Mutating a nanobody against Vibrio DNA polymerase III subunit beta

The target is DNA polymerase III subunit beta from Vibrio, possibly a single domain of it: MKKLALALFVLMITACTSPSSNLSKINWTQGNLAALSDTAVQLKSNLWIDKMPKVDGTTENQSLNGTLMLDTSGELSAELVVQMVVIKQKDNTWIVQGDETELRTLSENLWEVVFTTEIPVDVEKRVHVALELSDKNGDVWLVERNVAIDKVY

The starting nanobody, numbered sequentially rather than by an antibody scheme: QVQLVESGGALVQPGGSLRLSCAASGFTSYTALMRWYRQAPGKEREWVATIRRLKDSTAYEDSVKGRFTISRDDARNTVYLQMNSLKPEDTAVYYCAKLIPDITTGRMVFSWGQGTQVTVSS

This is the structural model for those sequences.
Amino acid sequence: MKKLALALFVLMITACTSPSSNLSKINWTQGNLAALSDTAVQLKSNLWIDKMPKVDGTTENQSLNGTLMLDTSGELSAELVVQMVVIKQKDNTWIVQGDETELRTLSENLWEVVFTTEIPVDVEKRVHVALELSDKNGDVWLVERNVAIDKVY
Amino acid sequence: QVQLVESGGALVQPGGSLRLSCAASGFTSYTALMRWYRQAPGKEREWVATIRRLKDSTAYEDSVKGRFTISRDDARNTVYLQMNSLKPEDTAVYYCAKLIPDITTGRMVFSWGQGTQVTVSS
């Protein structure tokens, strides 16, 4: 009885962990401008790596940093949620979950989504960026292609 | 754009302590990569310390490790450099820099303050 219940519990836990179907919805050829509710939103992606040494003098596993600027036609909802950021480079795709990002209002018409992530991107190559936003009225994707990664010293 | 104002530079004796402040105002990206640099007379500007908001990480140039501590107060948009056990070779103008998106080019660039003089002399 206890062994069977434990096995069923383990199987149920593992069945709930595959969110990959959302990535197939990304139209990588769409633009960086979309409407969310009645507000136009335009994405401008700023990506960089810090080339300065870490505390112990090593630079292993360089972090990719992103500042995704949102230029808007009006004030976005306070209920706006960042669902994810997706980075694509050639055949590789990486996800930054929304709870690993921070959304900030710089002004009524300028917002930013910031993140830092450890991914093995080739920093000498450009990437494609997709951002999923949602509010009570729906979800939207914004895509920016061929984004350079700045090296800062 | 962003304006950075350093303060707290002074003349101190060797072994003394100072706390530098760097207040940011104007358009301020939340990315909050901020650094301290210093430039001694006749020398190149050199990196001293870095603080990032995300990952809550810091880094230091070797000669200041264990003596200097960088910290931040996000509510005041201010970064600090606590300098302990000061030595004559720490004498320099100290600059803060903040990494921001350049609205003209769309590239990440540093915005610089005007600097604050630290002099360590007996």

All structures and binding outcomes here are computational estimates, and none has been measured.

The first candidate carries Leu99Arg and Phe110Tyr in the nanobody's CDR3, and it is far less likely to bind, by the model. In the starting design, Leu99 rests against target Trp48 and Val152, and Phe110 also touches Val152. The mutant has no reliable bound structure. Burying a charge against these nonpolar residues is a plausible cause, though the tyrosine may contribute.

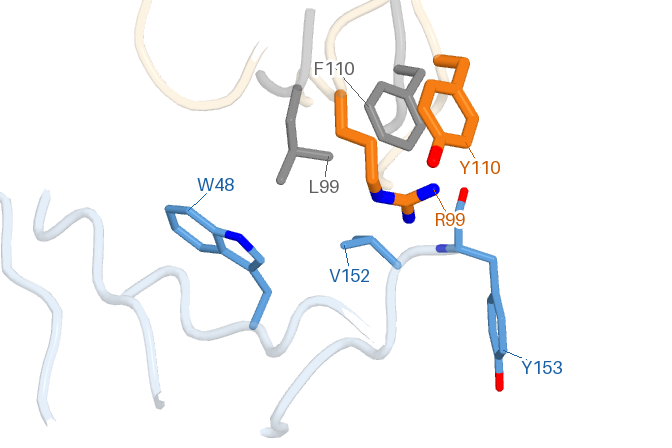
Leu99Arg and Phe110Tyr overlaid on the starting pose, with old side chains gray, new ones orange, and target Trp48, Val152 and Tyr153 blue. In every panel, a dashed line is a polar contact in that particular model; the description keeps to bonds found in a majority of the models.

Pairing Thr31Lys in CDR1 with Leu99Gln gives a large predicted loss. Thr31 lies against target Trp48 and Thr67, where a long, charged lysine may not fit, and glutamine makes position 99 polar. The model cannot place this candidate with confidence, so either mutation could be responsible. The starting design remains the current lead.

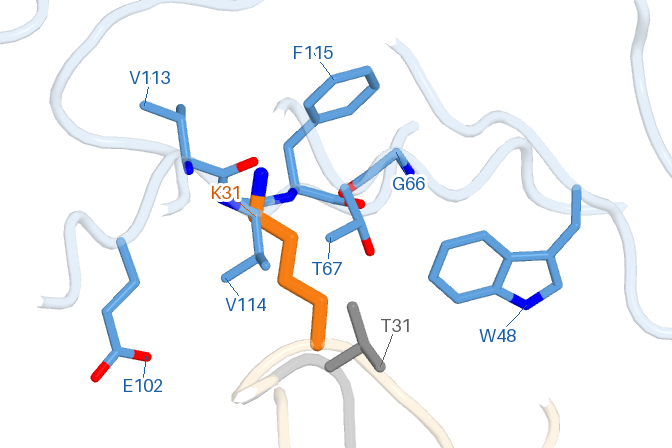
Thr31Lys overlaid on the starting pose, near target Trp48, Thr67 and Val114.

Tyr30Phe in CDR1 with Arg53Ser in CDR2 leaves predicted affinity about the same. Phe30 keeps the contact with target Arg104 and the backbone hydrogen bond to Glu112, but no longer packs against Glu112. Ser53 gives up a salt bridge to target Glu102 while removing a positive charge from beside Arg104. These effects may offset each other, and neither mutation is kept.

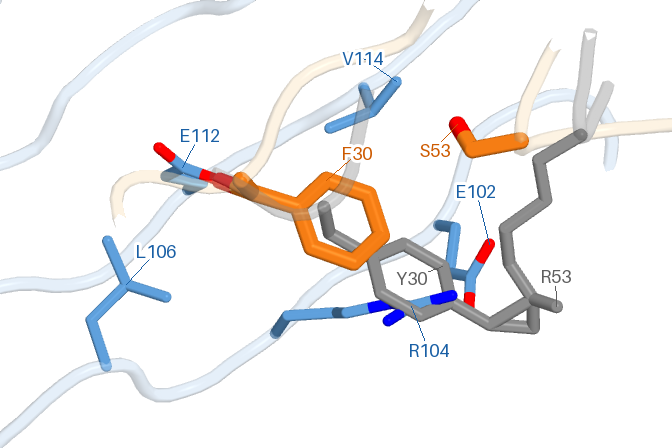
Tyr30Phe and Arg53Ser beside target Glu102, Arg104 and Glu112.

Leu99Ile, made alone, is expected to enhance affinity greatly. Isoleucine is hydrophobic like leucine but branches closer to the backbone, and it keeps target Val152 while letting go of Trp48. Farther along CDR3, Ile103 now meets target Lys44 and Met69, and the Gly106 backbone hydrogen-bonds to target Asn46. Nanobody Arg53 loses its salt bridge, and Met108 its contact with Asn46. The benefit probably comes from a better seating of the whole loop. This candidate becomes the current lead.

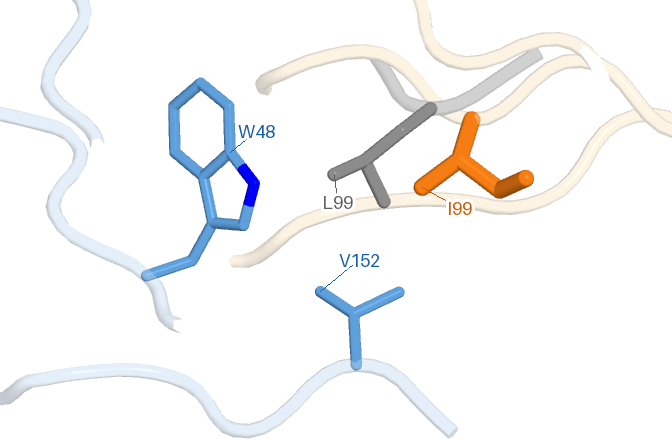
Leu99Ile beside target Trp48 and Val152.

Ile103Pro, in CDR3 of the new lead, is expected to hurt badly. The isoleucine lies against target Lys44 and Met69, whereas the proline variant yields no dependable complex. Proline has less reach and restricts the backbone, so it may sacrifice both the packing and the loop's shape.

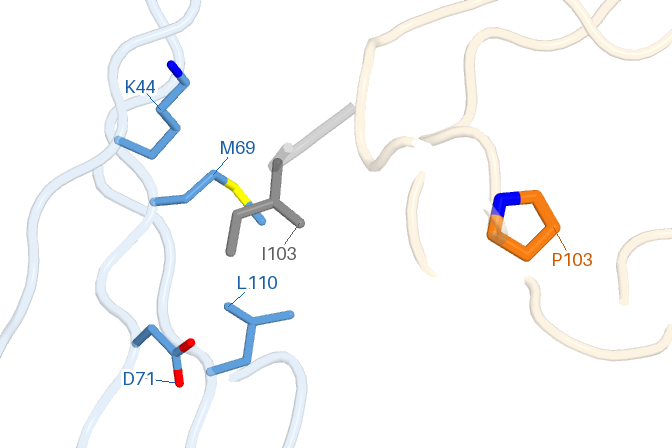
Ile103Pro overlaid on the lead's pose, near target Lys44, Met69 and Asp71.

With Arg35Leu in CDR1 and Phe110Met, predicted affinity falls steeply. Arg35 forms a salt bridge with target Asp50, touches Met52 and hydrogen-bonds to the backbone of Tyr153. Leucine can supply neither polar interaction, and methionine replaces the ring that meets target Val152. The mutant's placement is uncertain, and the two effects cannot be separated.

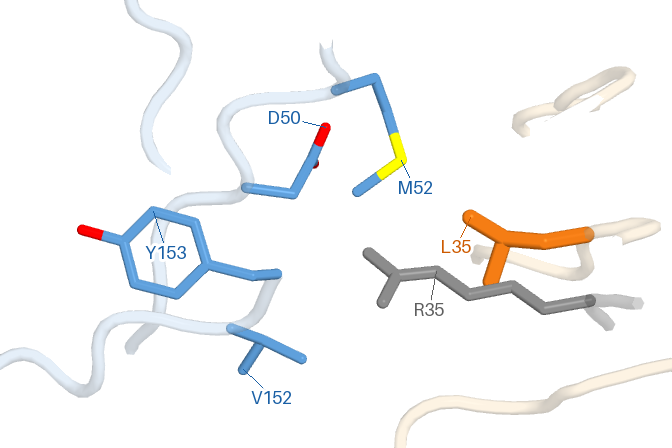
Arg35Leu near target Asp50, Met52 and Tyr153.

Phe27Trp in CDR1 and Met108Gly in CDR3 together make binding much less likely, by the model. Phe27 contacts target Leu106, while Met108 covers target Trp48, Asp150 and Val152 and bonds to Asp150 through its backbone. No convincing bound arrangement emerges for the pair. Glycine removes the side chain and may loosen the loop, while tryptophan may be too bulky for its site.

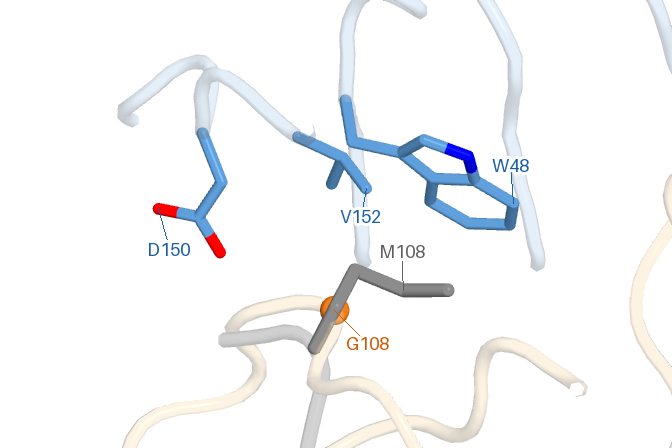
Met108Gly near target Trp48, Asp150 and Val152.

The next candidate combines Lys55Arg in CDR2 with the reversion Ile99Leu, for a predicted loss. Lys55 has no lasting contact, whereas Arg55 hydrogen-bonds to target Ser63, touches Thr116 and forms a salt bridge with Glu118. Leu99 regains target Trp48, but nanobody Ile103 leaves Lys44 and Met69, and framework Trp47 leaves target Pro53. This fits the idea that Ile99 positions CDR3, and it shows that new contacts at the mutated sites need not improve the whole. The lead keeps Lys55 and Ile99.

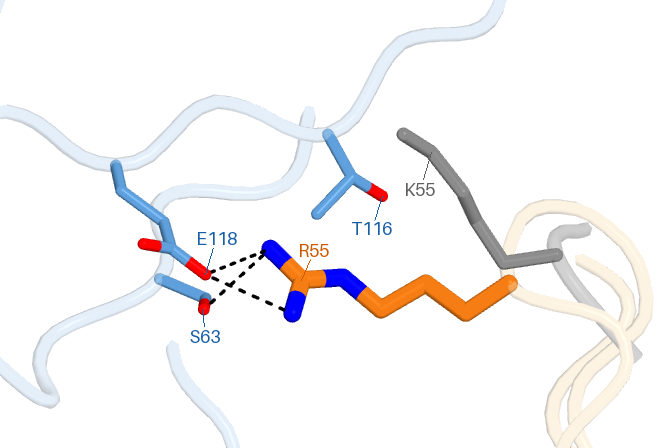
Lys55Arg beside target Ser63, Thr116 and Glu118.

Asp102Tyr with Phe110Tyr, both in CDR3, is expected to reduce affinity sharply. In the lead, the Asp102 backbone bonds to target Asn46 and Phe110 touches target Val152; the mutant's contacts cannot be assigned reliably. A hydroxyl at 110 may suit the nonpolar valine poorly, but here, as in the first candidate, another mutation could explain the result.

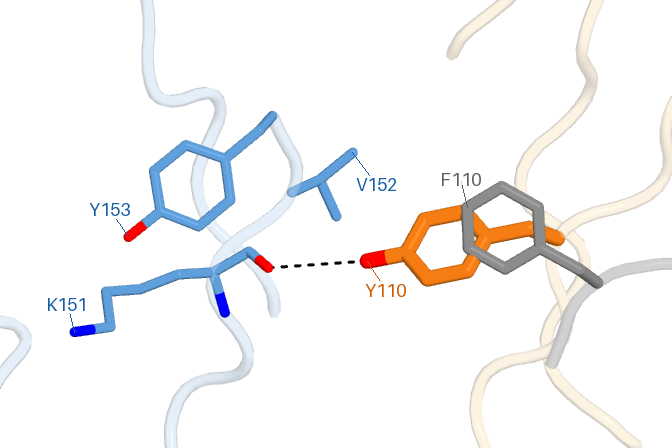
Phe110Tyr near target Lys151, Val152 and Tyr153.

Ala59Trp in CDR2 produces a large predicted loss on its own. Alanine only grazes target Pro53, and with tryptophan the model settles on no trustworthy complex. A light contact need not mean spare room, and the large indole may crowd this target loop.

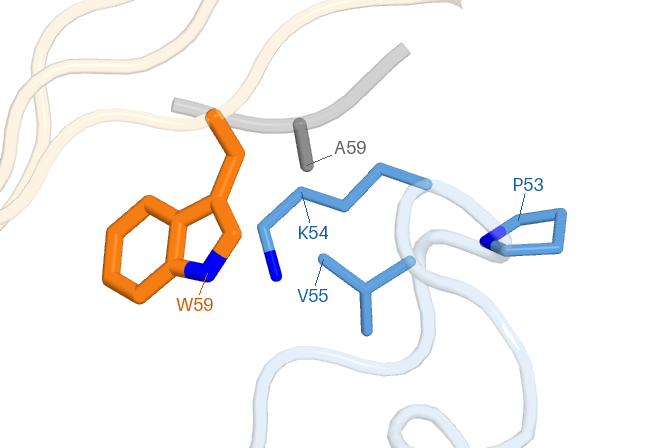
Ala59Trp beside target Pro53, Lys54 and Val55.

Arg52Glu in CDR2 with Pro101Phe in CDR3 is expected to hurt severely. Arg52 pairs with target Asp50 and hydrogen-bonds to Asn65, while Pro101 sits against target Asn46 and Thr67. Glutamate could repel Asp50, and phenylalanine could reshape CDR3. Without a credible structure for the mutant, both explanations stay open.

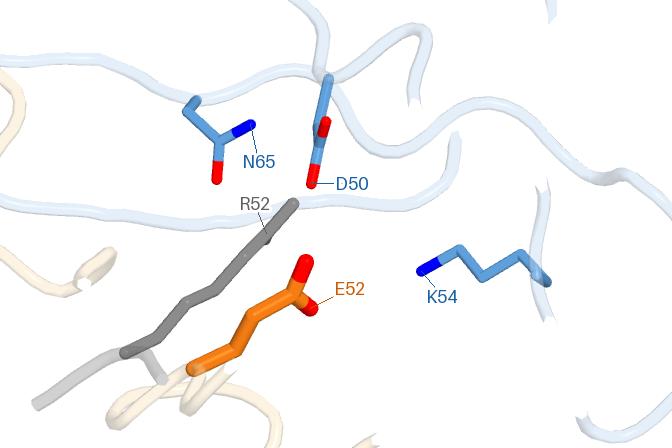
Arg52Glu near target Asp50, Lys54 and Asn65.

Ile103Tyr makes the nanobody far less likely to bind, by the model. It replaces the side chain lying on target Lys44 and Met69, and no well-defined binding mode results. Together with the proline result, this suggests that the site favors isoleucine's aliphatic shape, for which a larger aromatic ring is no substitute.

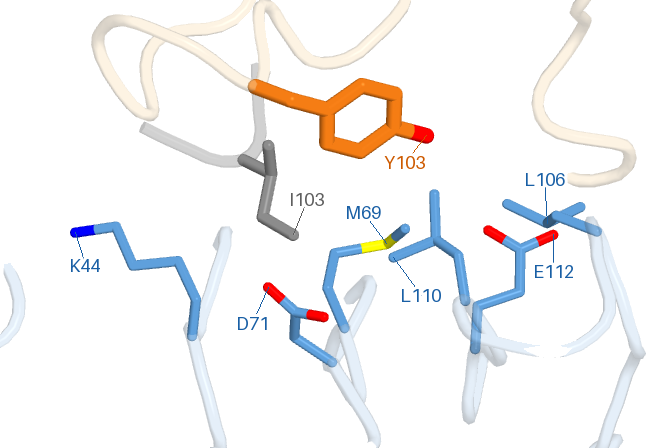
Ile103Tyr near target Lys44, Met69 and Asp71.

Thr31Ser in CDR1 with Gly106Asn in CDR3 brings a predicted gain. Serine preserves threonine's packing and hydrogen bond with target Thr67 and also touches Val114. Asn106 retains the backbone bond to target Asn46 and adds hydrogen bonds to Glu144 and the backbone of Ser45, as its amide is well suited to do. Nearby, nanobody Pro101 gains target Met69, and Ile103 gains target Asp71. Either mutation or both may account for the improvement, and both join Ile99 in the current lead.

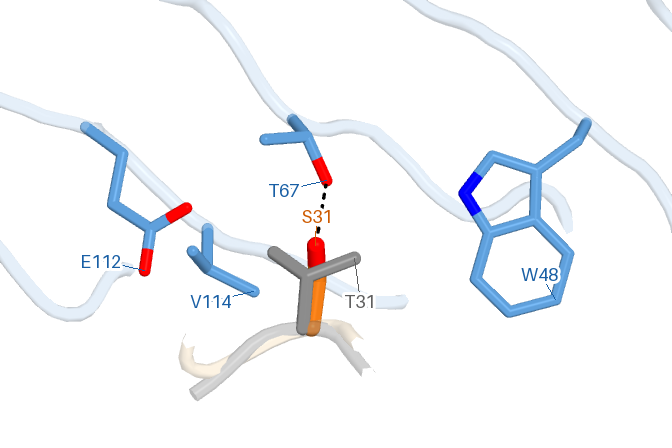
Thr31Ser beside target Trp48, Thr67 and Val114.

Adding Tyr30Glu and Ile103Pro to this lead causes a large predicted loss. Tyr30 lies against target Glu102 and Arg104, hydrogen-bonding to Arg104 and, through its backbone, to Glu112. Ile103 touches target Lys44, Met69 and Asp71. The mutant cannot be positioned reliably. Proline alone was very costly in the previous lead, so this result says little about the glutamate.

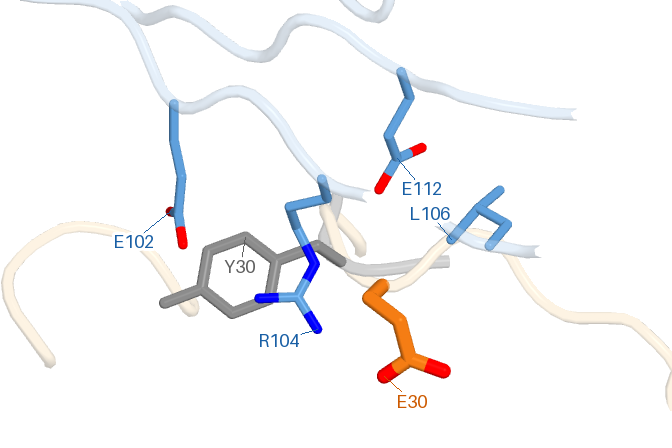
Tyr30Glu near target Glu102, Arg104, Leu106 and Glu112.

Arg52Asn is expected to reduce affinity greatly. In the current lead, Arg52 rests on target Trp48 and hydrogen-bonds to Asn65; the shorter asparagine merely brushes Asn65 and Thr116. Contacts appear elsewhere, including a salt bridge from nanobody Arg53 to target Glu102, but Tyr30 and Ser31 lose their hydrogen bonds to target Glu112 and Thr67. Arginine's reach may help hold the nanobody where CDR1 fits.

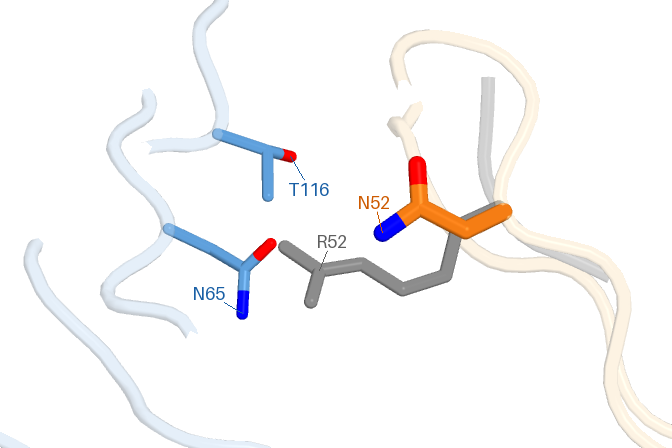
Arg52Asn near target Asn65 and Thr116, with the lead overlaid on the new pose.

Tyr30Glu by itself is less likely to bind than the lead, by the model. Glu30 forms a salt bridge with target Arg104, still packs against it and keeps the backbone bond to Glu112. However, the contact with target Glu102 disappears, and nanobody Arg53 comes close to the like-charged Arg104. An aromatic ring seems to suit this patch of mixed charges better than a carboxylate does.

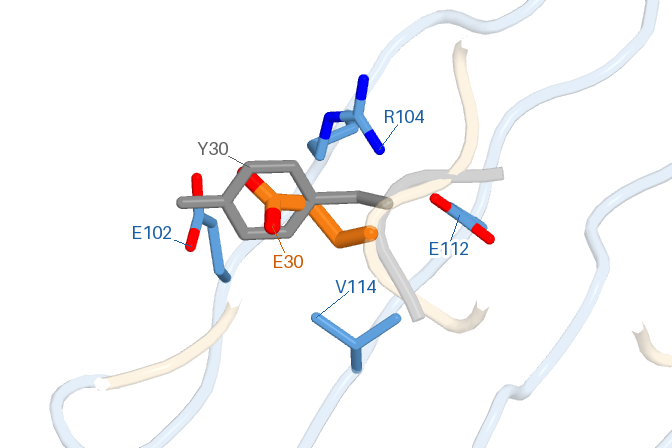
Tyr30Glu beside target Glu102, Arg104, Glu112 and Val114.

Ile103Gln leads to a steep predicted loss. Where isoleucine meets target Lys44, Met69 and Asp71, the polar glutamine finds no stable partner. The disturbance spreads, as nanobody Ser31 loses its bond to target Thr67 and its contact with Val114, and framework Trp47 parts from target Pro53. Nonpolar packing at 103 appears to steady the wider interface.

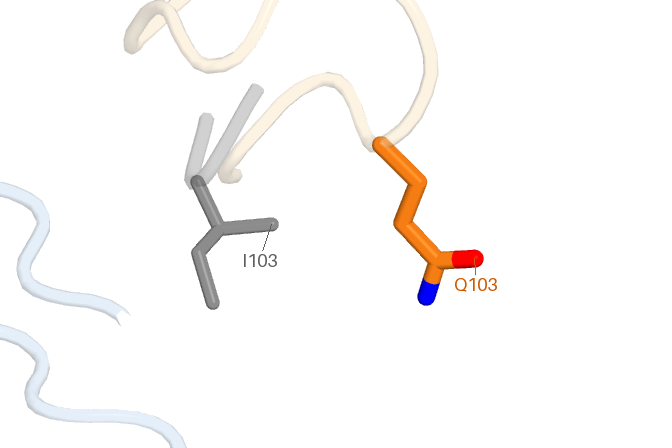
Ile103Gln, with the lead overlaid on the new pose.

Arg52Tyr combined with Ile103Pro is expected to hurt greatly. Tyr52 hydrogen-bonds to target Asp50 in place of arginine's contacts with Trp48 and Asn65, and Pro103 keeps only a glancing contact with target Lys44. Despite a new salt bridge from nanobody Lys55 to target Glu118, Ser31 again loses its hydrogen bond and Pro101 leaves target Met69. Proline may be enough to explain the outcome, leaving tyrosine's own effect unknown.

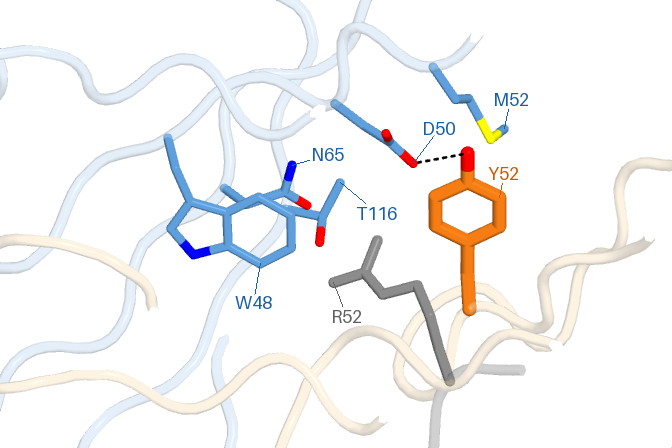
Arg52Tyr near target Trp48, Asp50 and Asn65.

The best design carries Thr31Ser, Leu99Ile and Gly106Asn. By the model, it is far more likely to bind than the starting nanobody, although confidence in its interface is only moderate.

Its sequence is: QVQLVESGGALVQPGGSLRLSCAASGFTSYSALMRWYRQAPGKEREWVATIRRLKDSTAYEDSVKGRFTISRDDARNTVYLQMNSLKPEDTAVYYCAKIIPDITTNRMVFSWGQGTQVTVSS

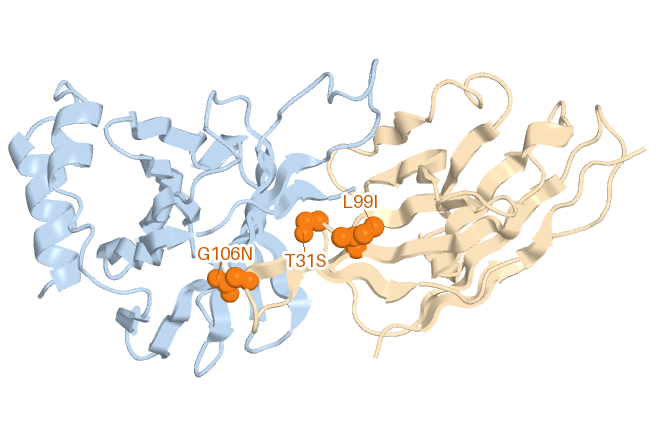
The final complex, with the target pale blue, the nanobody pale orange, and Ser31, Ile99 and Asn106 as orange spheres.

Against this target, the predictions favor a CDR3 with closely fitted nonpolar side chains. The clearest evidence is for isoleucine at 99, against target Val152, and at 103, against target Lys44, Met69 and Asp71. Nanobody Met108 and Phe110 add packing around target Trp48 and Val152, and Pro101 around Asn46, Thr67 and Met69, though none of these is tested alone.

Around that packing, the model favors Arg52 reaching target Trp48 and Asn65, and an aromatic ring at 30 against target Arg104. The best design also keeps Arg35 paired with target Asp50. A small hydroxyl side chain at 31, facing target Thr67, and asparagine at 106, facing target Ser45 and Glu144, are favored as a pair.

The predictions argue against proline, tyrosine or glutamine at nanobody position 103, asparagine at 52, glutamate at 30 and tryptophan at 59. Paired mutations also cast doubt on polar or charged residues at 99 and on giving up Arg35 or Met108. A new salt bridge offers little predicted benefit when it comes at the expense of the existing fit.